# Fitting an antibody to a PH domain-containing protein

A tryptophan sits on a largely helical surface of the target, a PH domain-containing protein from Hyphomicrobiales, in a site it shares with small alanines and several charged side chains. The binder is an antibody Fv.

Target sequence: MSVRPGTERKVPEEQKMDLLERLGALHHALQLGATVEDTQAWMQALVAIRREVEADPASDRYDRETVDVMERKIAELVSEIVAGKAEPDFKPARTWVAALGAAVHRRRSAAAGNGGESGTKLN

Starting binder: VH: EVQLVQSGAEVKKPGASVKVSCKASGYTFTSYSMHWVRQAPGQGLEWIGYINPKNGGTTYRRKFQGRVTMTADTSTSTVYMELSSLRSEDTAVYYCARDNYELGPLGVFDYWGQGTLVTVSS VL: DVQVTQSPSSLSASVGDRVTITCRSSQSLSYNFDVNFLSWYLHKPGKAPQLLIYEADDRASGVPDRFSGSGSGTDFTLTISSLQPEDFATYYCQQNFGLPPTFGQGTKVEIK

Predicted starting complex, target first:
């Protein structure tokens, strides 16, 4: 049960990997030799990733659009693997996982006070 | 064959607005975002913003926020960029550019329009 | 915003020469991944810009083999192995690490 403030209780052992760590692990897993069995872990990772992006108040429209594309590219890859394609194309999925990682990293760097005066605003 | 065809050159006075069109053909219009990039005389390329024609969502570079509006008409496969409160430094060639997400994340521009010269002078 | 800076600003070369243009980013374009978010474009006055290279080293469709890209992190290079008369143009690097995408200031390649 959560307690606030000054006596705030820590979240139990269910602490999750940091979002960048999740993205790194997913990127690493998206390689030739992956099997139908591996795809369930990817789909679980996607759910966690979307939840974390949507829960982060610093996330912007670019982050959300990047998640949308990443999910679609992984779904397309999963379809190829399930259909038994001899050489599934991992590159689009790997690229978009890396793109989300870059977006998260850039956003955290700007939040650390290093950001320039120029930038992008969402409508 | 992918083509992006832009409207013709415009001459405007300071304080006016300009609306440039970009008609797309040869691909599924709503599957790709469209960006606008400009080049002032003697200068490099400057990104303005983009529109996702599937849902009409836009993102603009900070310096243009409040002066630029992008819209898309899916029935004609055309995007529009309107820039208001024009100044002499807005004189530039304006390009639309298709974002090909199959080649990489947001911002890989595989096809560009021919450019539209907008001249802002007294 | 991520900034990219090109060197040189201009150069003159003869047909057949090897030309090298560099692009440096204010921060890594690859952070902990093997993908580099950098593209190269060719631009001639009065024409649409043309994509040459994406992801630092992948040639776009229809781009001749004499164009190659290399580099990672913060330092990137476009090489033209044997300059042709049609290659005189201004070349731009452009990062897409995130928004906004930004372009280098350009490198004008002139044929003697």
């Amino acid at each position: 049960m959560s307690v606030r403030p000054g006596t705030e209780r820590k979240v139990p052992e269910e602490q999750k990997m940091d979002l960048l760590e999740r993205l790194g692990a997913l990127h690493h897993a998206l390689q030739l030799g992956a099997t139908v069995e591996d795809t369930q872990a990817w789909m679980q990772a996607l759910v966690a990733i979307r939840r974390e992006v949507e829960a982060d108040p610093a996330s912007d429209r670019y982050d959300r659009e990047t998640v949308d594309v990443m999910e679609r590219k992984i779904a397309e890859l999963v379809s190829e693997i399930v259909a038994g394609k001899a050489e599934p194309d991992f590159k689009p999925a790997r690229t978009w996982v890396a793109a989300l990682g870059a977006a998260v990293h850039r956003r955290r760097s700007a939040a650390a006070g290093n950001g320039g005066e120029s930038g992008t605003k969402l409508n | 064959e992918v083509q992006l065809v832009q409207s013709g050159a415009e001459v405007k006075k300071p304080g006016a607005s300009v609306k440039v069109s970009c008609k797309a053909s040869g691909y599924t219009f709503t599957s790709y975002s469209m960006h606008w990039v400009r080049q002032a005389p003697g200068q490099g390329l400057e990104w303005i913003g983009y529109i996702n024609p599937k849902n009409g969502g836009t993102t603009y570079r900070r310096k243009f926020q409040g002066r630029v509006t992008m819209t898309a008409d899916t029935s004609t496969s055309t995007v529009y960029m309107e820039l208001s409160s024009l100044r002499s430094e807005d004189t530039a060639v304006y390009y639309c550019a298709r974002d090909n997400y199959e080649l990489g994340p947001l911002g890989v521009f595989d096809y560009w329009g021919q450019g539209t010269l907008v001249t802002v002078s007294s | 915003d991520v900034q990219v800076t090109q060197s040189p600003s201009s150069l003159s070369a003869s047909v057949g020469d090897r030309v090298t243009i560099t692009c440096r980013s204010s921060q890594s374009l690859s952070y902990n991944f093997d993908v580099n978010f950098l593209s190269w474009y060719l631009h001639k006055p009065g024409k649409a810009p043309q994509l040459l290279i994406y992801e630092a080293d992948d040639r776009a469709s229809g781009v001749p083999d004499r164009f190659s890209g290399s580099g990672s992190g913060t330092d990137f290079t476009l090489t033209i192995s044997s300059l042709q008369p049609e290659d005189f143009a201004t070349y731009y690097c452009q990062q897409n690490f995130g928004l906004p995408p930004t372009f280098g200031q350009g490198t004008k390649v002139e044929i003697k």

All structures and binding effects described here come from computation, not laboratory measurement. Binder residues carry HC (heavy chain) or LC (light chain), and all others belong to the target. Numbering runs sequentially along each chain, without an antibody scheme. Each design is compared with the reference, the best design so far.

## The first loop of each chain

What consequence does HC S33A have for binding?

Prediction: Essentially none. Neither serine nor alanine at this CDR-H1 position makes lasting contact with the target, so the hydroxyl appears dispensable. Elsewhere, HC Tyr101 loses its packing against Arg72 and Lys73 at no evident cost. The starting design remains the reference.

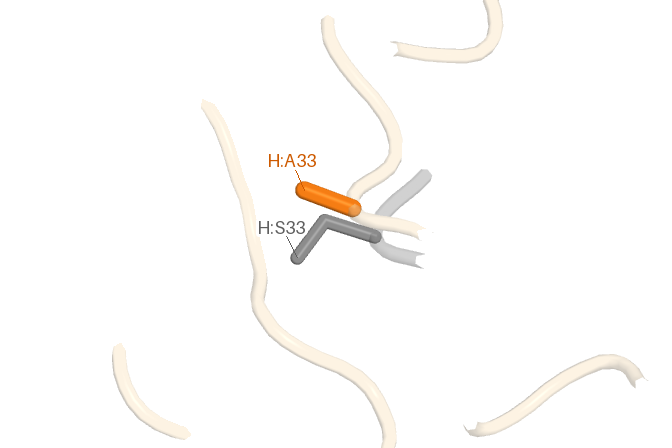
HC S33A is shown with the old side chain gray and the new one orange; target residues, blue in close-ups, are too distant to appear here. Here and below, any dashes link polar atoms that lie close in one sampled model; the text goes by what most predictions agree on, which may be fewer bonds.

Does the LC Q27K variant lose affinity for the target?

Prediction: No, computed affinity is about the same. The swap adds a positive charge to CDR-L1, but the lysine, like the glutamine, finds no stable partner on the target. It is not kept.

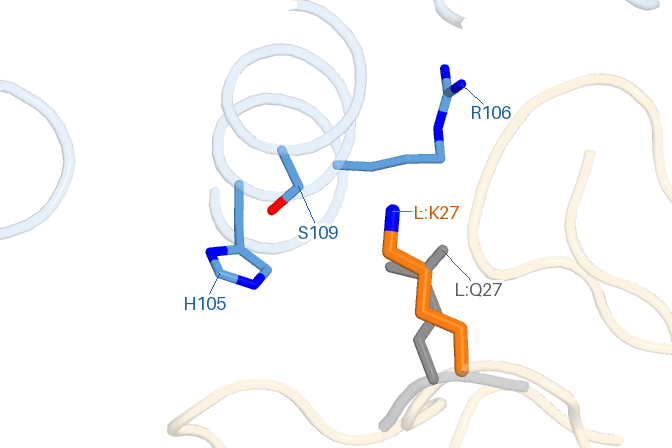
LC Q27K is shown near target His105, Arg106 and Ser109.

## CDR-H2 and the light-chain aromatics

What outcome is expected of HC N55D for complex formation?

Prediction: Complex formation is predicted to be favoured. The CDR-H2 asparagine has no persistent contact, whereas aspartate, similar in size but negative, forms a salt bridge with Arg61. Nearby, HC Asn52 gains a hydrogen bond to Glu65. The new charge pair plausibly drives the gain, and this design becomes the reference.

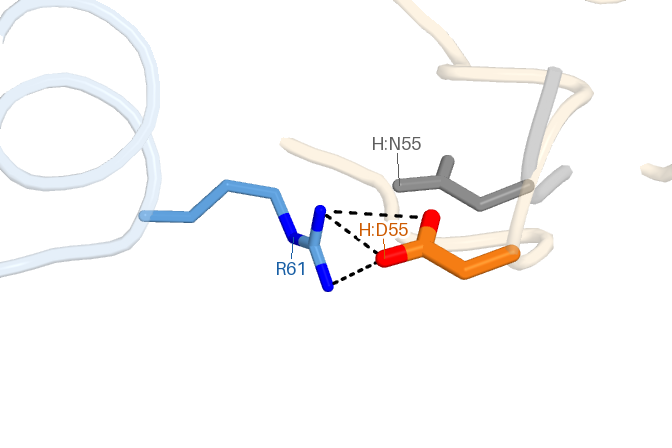
HC N55D is shown with target Arg61.

How is the thermodynamic favourability of binding affected by LC F37I + L99I?

Prediction: It is expected to go down. In CDR-L1, LC Phe37 covers Ala98, Ala99 and Ala102, while isoleucine only grazes the first two. Alanines leave a shallow surface that a broad ring may reach more easily. In CDR-L3, LC Ile99 still meets Tyr62 but lacks the leucine's backbone hydrogen bond to Arg106. Either swap could be responsible, and both are dropped.

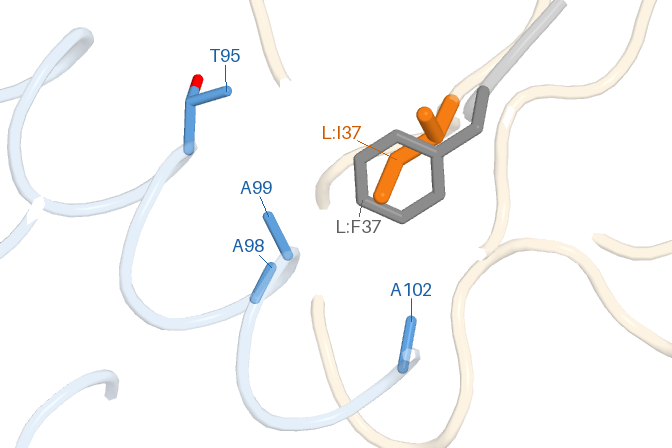
LC F37I is shown with target Thr95, Ala98, Ala99 and Ala102.

What does LC Y31L + F33P do to binding?

Prediction: Modelled binding is largely unchanged. LC Leu31 keeps the tyrosine's contacts with Gly101 and His105 but gives up Leu20 and Ala102. Proline loses the packing of LC Phe33 against Gly24, His27 and Ala98. New contacts, LC Asn32 with His27 and HC Tyr50 with Tyr62, may compensate. The reference stays.

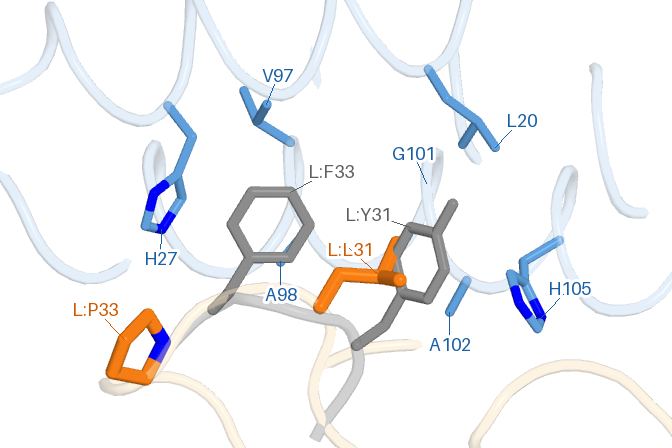
LC Y31L + F33P is shown with target residues including Leu20, His27, Ala98 and His105.

Does the HC T59Q + LC F97N variant lose affinity?

Prediction: No, it gains predicted affinity. In CDR-H2, HC Thr59 only brushes Arg61, while the longer glutamine hydrogen-bonds to Asp60 and the backbone of Tyr62. In CDR-L3, LC Asn97 gives up the phenylalanine's packing against Ala102 but retains a backbone hydrogen bond to Arg106, and LC Gly98 adds another. Amides plausibly suit these polar partners, although neither swap can be credited alone. Both enter the reference.

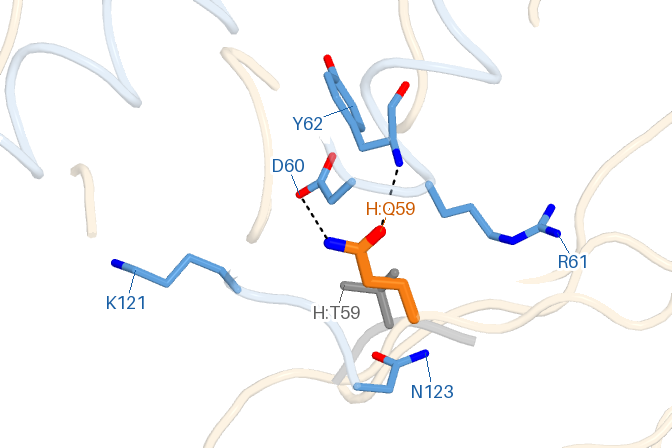
HC T59Q is shown with target Asp60, Arg61, Tyr62, Lys121 and Asn123.

## The third loops and their surroundings

What outcome does LC P101V have for complex formation?

Prediction: Complex formation is computed to be more favourable. Neither residue at this CDR-L3 position holds a target contact. Elsewhere, HC Pro105 gains Thr95, LC Tyr31 trades Leu20 for Ala98 and Ala102, and some other packing is lost. Removing proline's backbone constraint may let the loops settle differently, but the contacts give no direct explanation. The swap is carried forward.

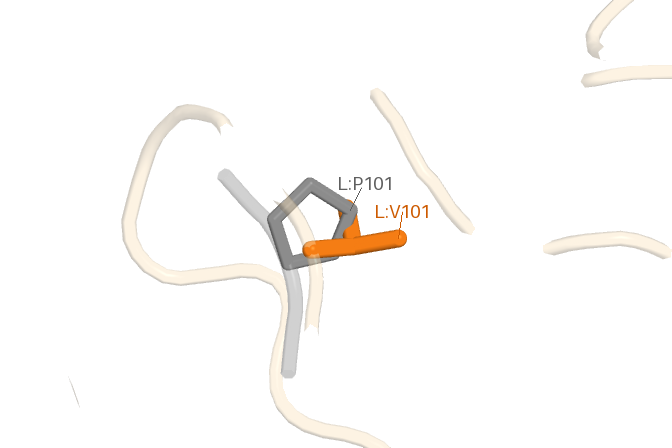
LC P101V is shown, with no target residue near enough to draw.

How does HC Q59T + LC Y31L affect the favourability of binding?

Prediction: It goes down in the model. Returning to HC Thr59 removes the hydrogen bonds to Asp60 and Tyr62. LC Leu31 loses the tyrosine's whole footprint on Ala98, Gly101, Ala102 and His105, and the binder shifts on the target. LC Y31L is tolerated in the earlier pairing, so its effect may depend on context, and the two swaps cannot be separated here. Neither is kept.

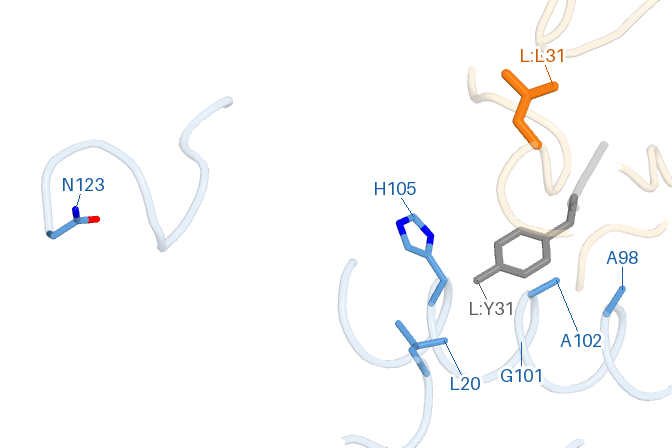
LC Y31L is shown with target residues including Ala98, Gly101, Ala102 and His105.

What consequence does HC D110A have for binding?

Prediction: Binding is expected to become stronger. This position near the base of CDR-H3 has no regular target contact before or after, so the effect is probably indirect. Arg72 gains hydrogen bonds from HC Tyr32 and the backbone of HC Ser31, while HC Gln59 exchanges its bond to Asp60 for packing against Arg61. With contacts both gained and lost, the cause is uncertain. This design becomes the reference.

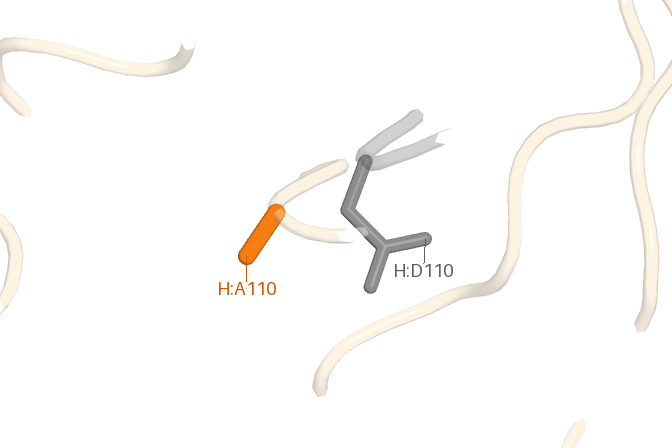
HC D110A is shown, with no target residue within drawing distance.

Does the HC Y32Q + LC L99E variant lose affinity?

Prediction: Yes, computed affinity falls. HC Gln32 scarcely reaches Arg72, to which the tyrosine hydrogen-bonds. LC Glu99 loses the leucine's contact with Tyr62, and the binder changes position. A carboxylate is probably a poorer partner for that ring than a hydrophobic side chain, though either swap could account for the loss. Both are discarded.

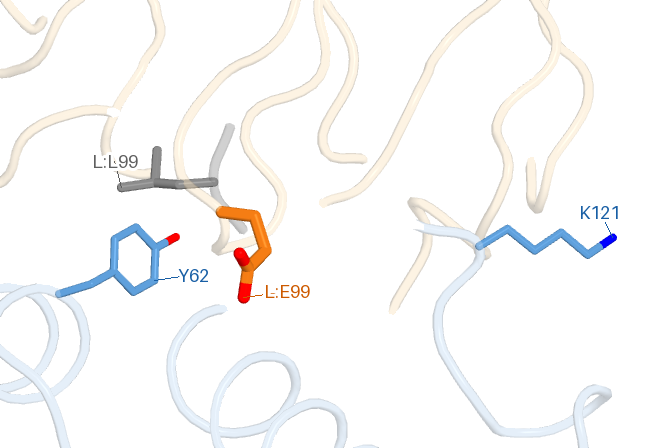
LC L99E is shown with target Tyr62 and Lys121.

## Beside target Arg61

What outcome is expected of HC Q59V for complex formation?

Prediction: The swap is predicted to leave complex formation much as it is. Valine cannot make the glutamine's side-chain hydrogen bond to the Tyr62 backbone, but it still rests against Arg61 and adds Thr120. HC Glu102 also gains a salt bridge with Arg72. These changes seem to balance, and the reference stays.

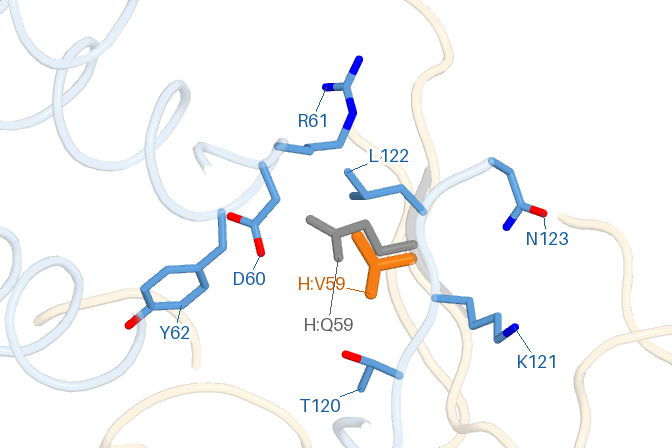
HC Q59V is shown with target residues including Arg61, Tyr62 and Thr120.

How is the favourability of binding affected by HC Q59A?

Prediction: It is computed to be about the same. Alanine leaves Arg61 and Tyr62 and touches Leu122, while HC Trp47 meets Thr120 and HC Thr58 hydrogen-bonds to Asn123. As with valine, contacts with the target's tail may offset what glutamine provides. The swap is not adopted.

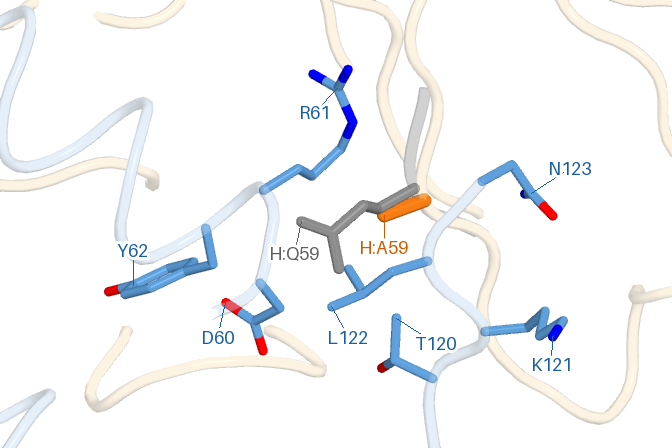
HC Q59A is shown with target residues including Arg61, Tyr62, Leu122 and Asn123.

## CDR-H3 beside target Trp96 and Lys73

What does HC Y101K do to binding?

Prediction: Modelled binding becomes far weaker. HC Tyr101 lies against Val69 and Trp96 and makes a backbone hydrogen bond to the latter. Lysine retains only the Trp96 packing, and the CDR-H1 hydrogen bonds to Arg72 also disappear. A flexible chain probably fills this space less well than a ring, and its positive charge may be unwelcome near Arg72 and Lys73. Tyrosine stays.

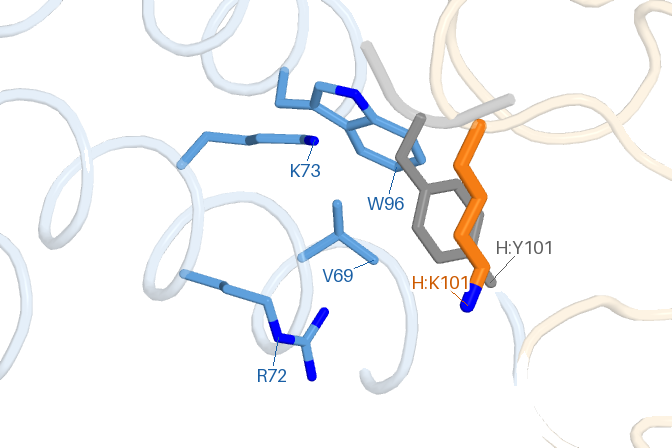
HC Y101K is shown with target Val69, Arg72, Lys73 and Trp96.

Does the HC E102I variant lose affinity?

Prediction: Yes, the predicted loss is large. HC Glu102 forms a salt bridge with Lys73, whereas isoleucine makes only glancing contact with Lys73 and Pro92. HC Tyr32 also loses its bond to Arg72, and HC Pro105 comes off Trp96. The swap appears to sacrifice a charge pair for very little packing. Glutamate stays.

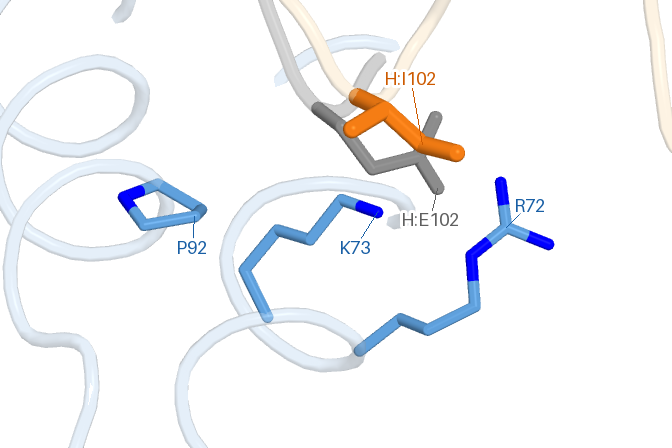
HC E102I is shown with target Arg72, Lys73 and Pro92.

## The whole interface

The best design combines HC N55D + T59Q + D110A with LC F97N + P101V. It is predicted to bind far better than the starting design, and its interface is modelled with confidence.

Final binder: VH: EVQLVQSGAEVKKPGASVKVSCKASGYTFTSYSMHWVRQAPGQGLEWIGYINPKDGGTQYRRKFQGRVTMTADTSTSTVYMELSSLRSEDTAVYYCARDNYELGPLGVFAYWGQGTLVTVSS VL: DVQVTQSPSSLSASVGDRVTITCRSSQSLSYNFDVNFLSWYLHKPGKAPQLLIYEADDRASGVPDRFSGSGSGTDFTLTISSLQPEDFATYYCQQNNGLPVTFGQGTKVEIK

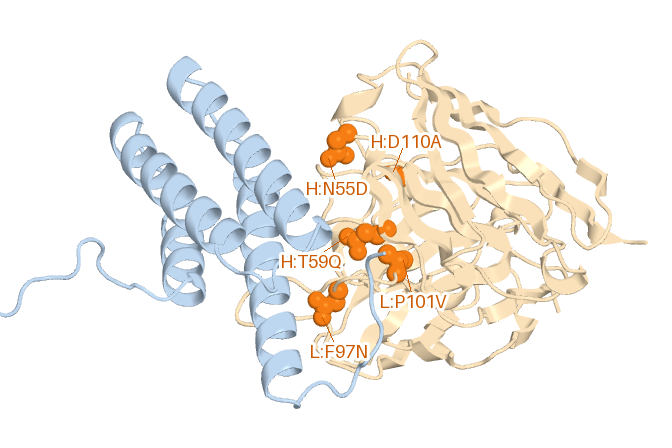
The final complex is shown with the target pale blue, the binder pale orange and side chains that differ from the start as orange spheres.

The predictions favour an aromatic HC Tyr101 against Val69 and Trp96, with acidic HC Glu102 and HC Asp55 facing Lys73 and Arg61. They also favour HC Ala110 and LC Val101, which seem to act indirectly.

Paired swaps give less certain support for LC Phe37 over the alanine patch, hydrophobic LC Leu99 against Tyr62, and hydrogen bonding from HC Tyr32 to Arg72 and LC Asn97 to Arg106. HC position 59 accepts glutamine, valine or alanine about equally. The clearest things to avoid are a positive chain in place of the HC Tyr101 ring and a hydrophobic side chain in place of the HC Glu102 carboxylate.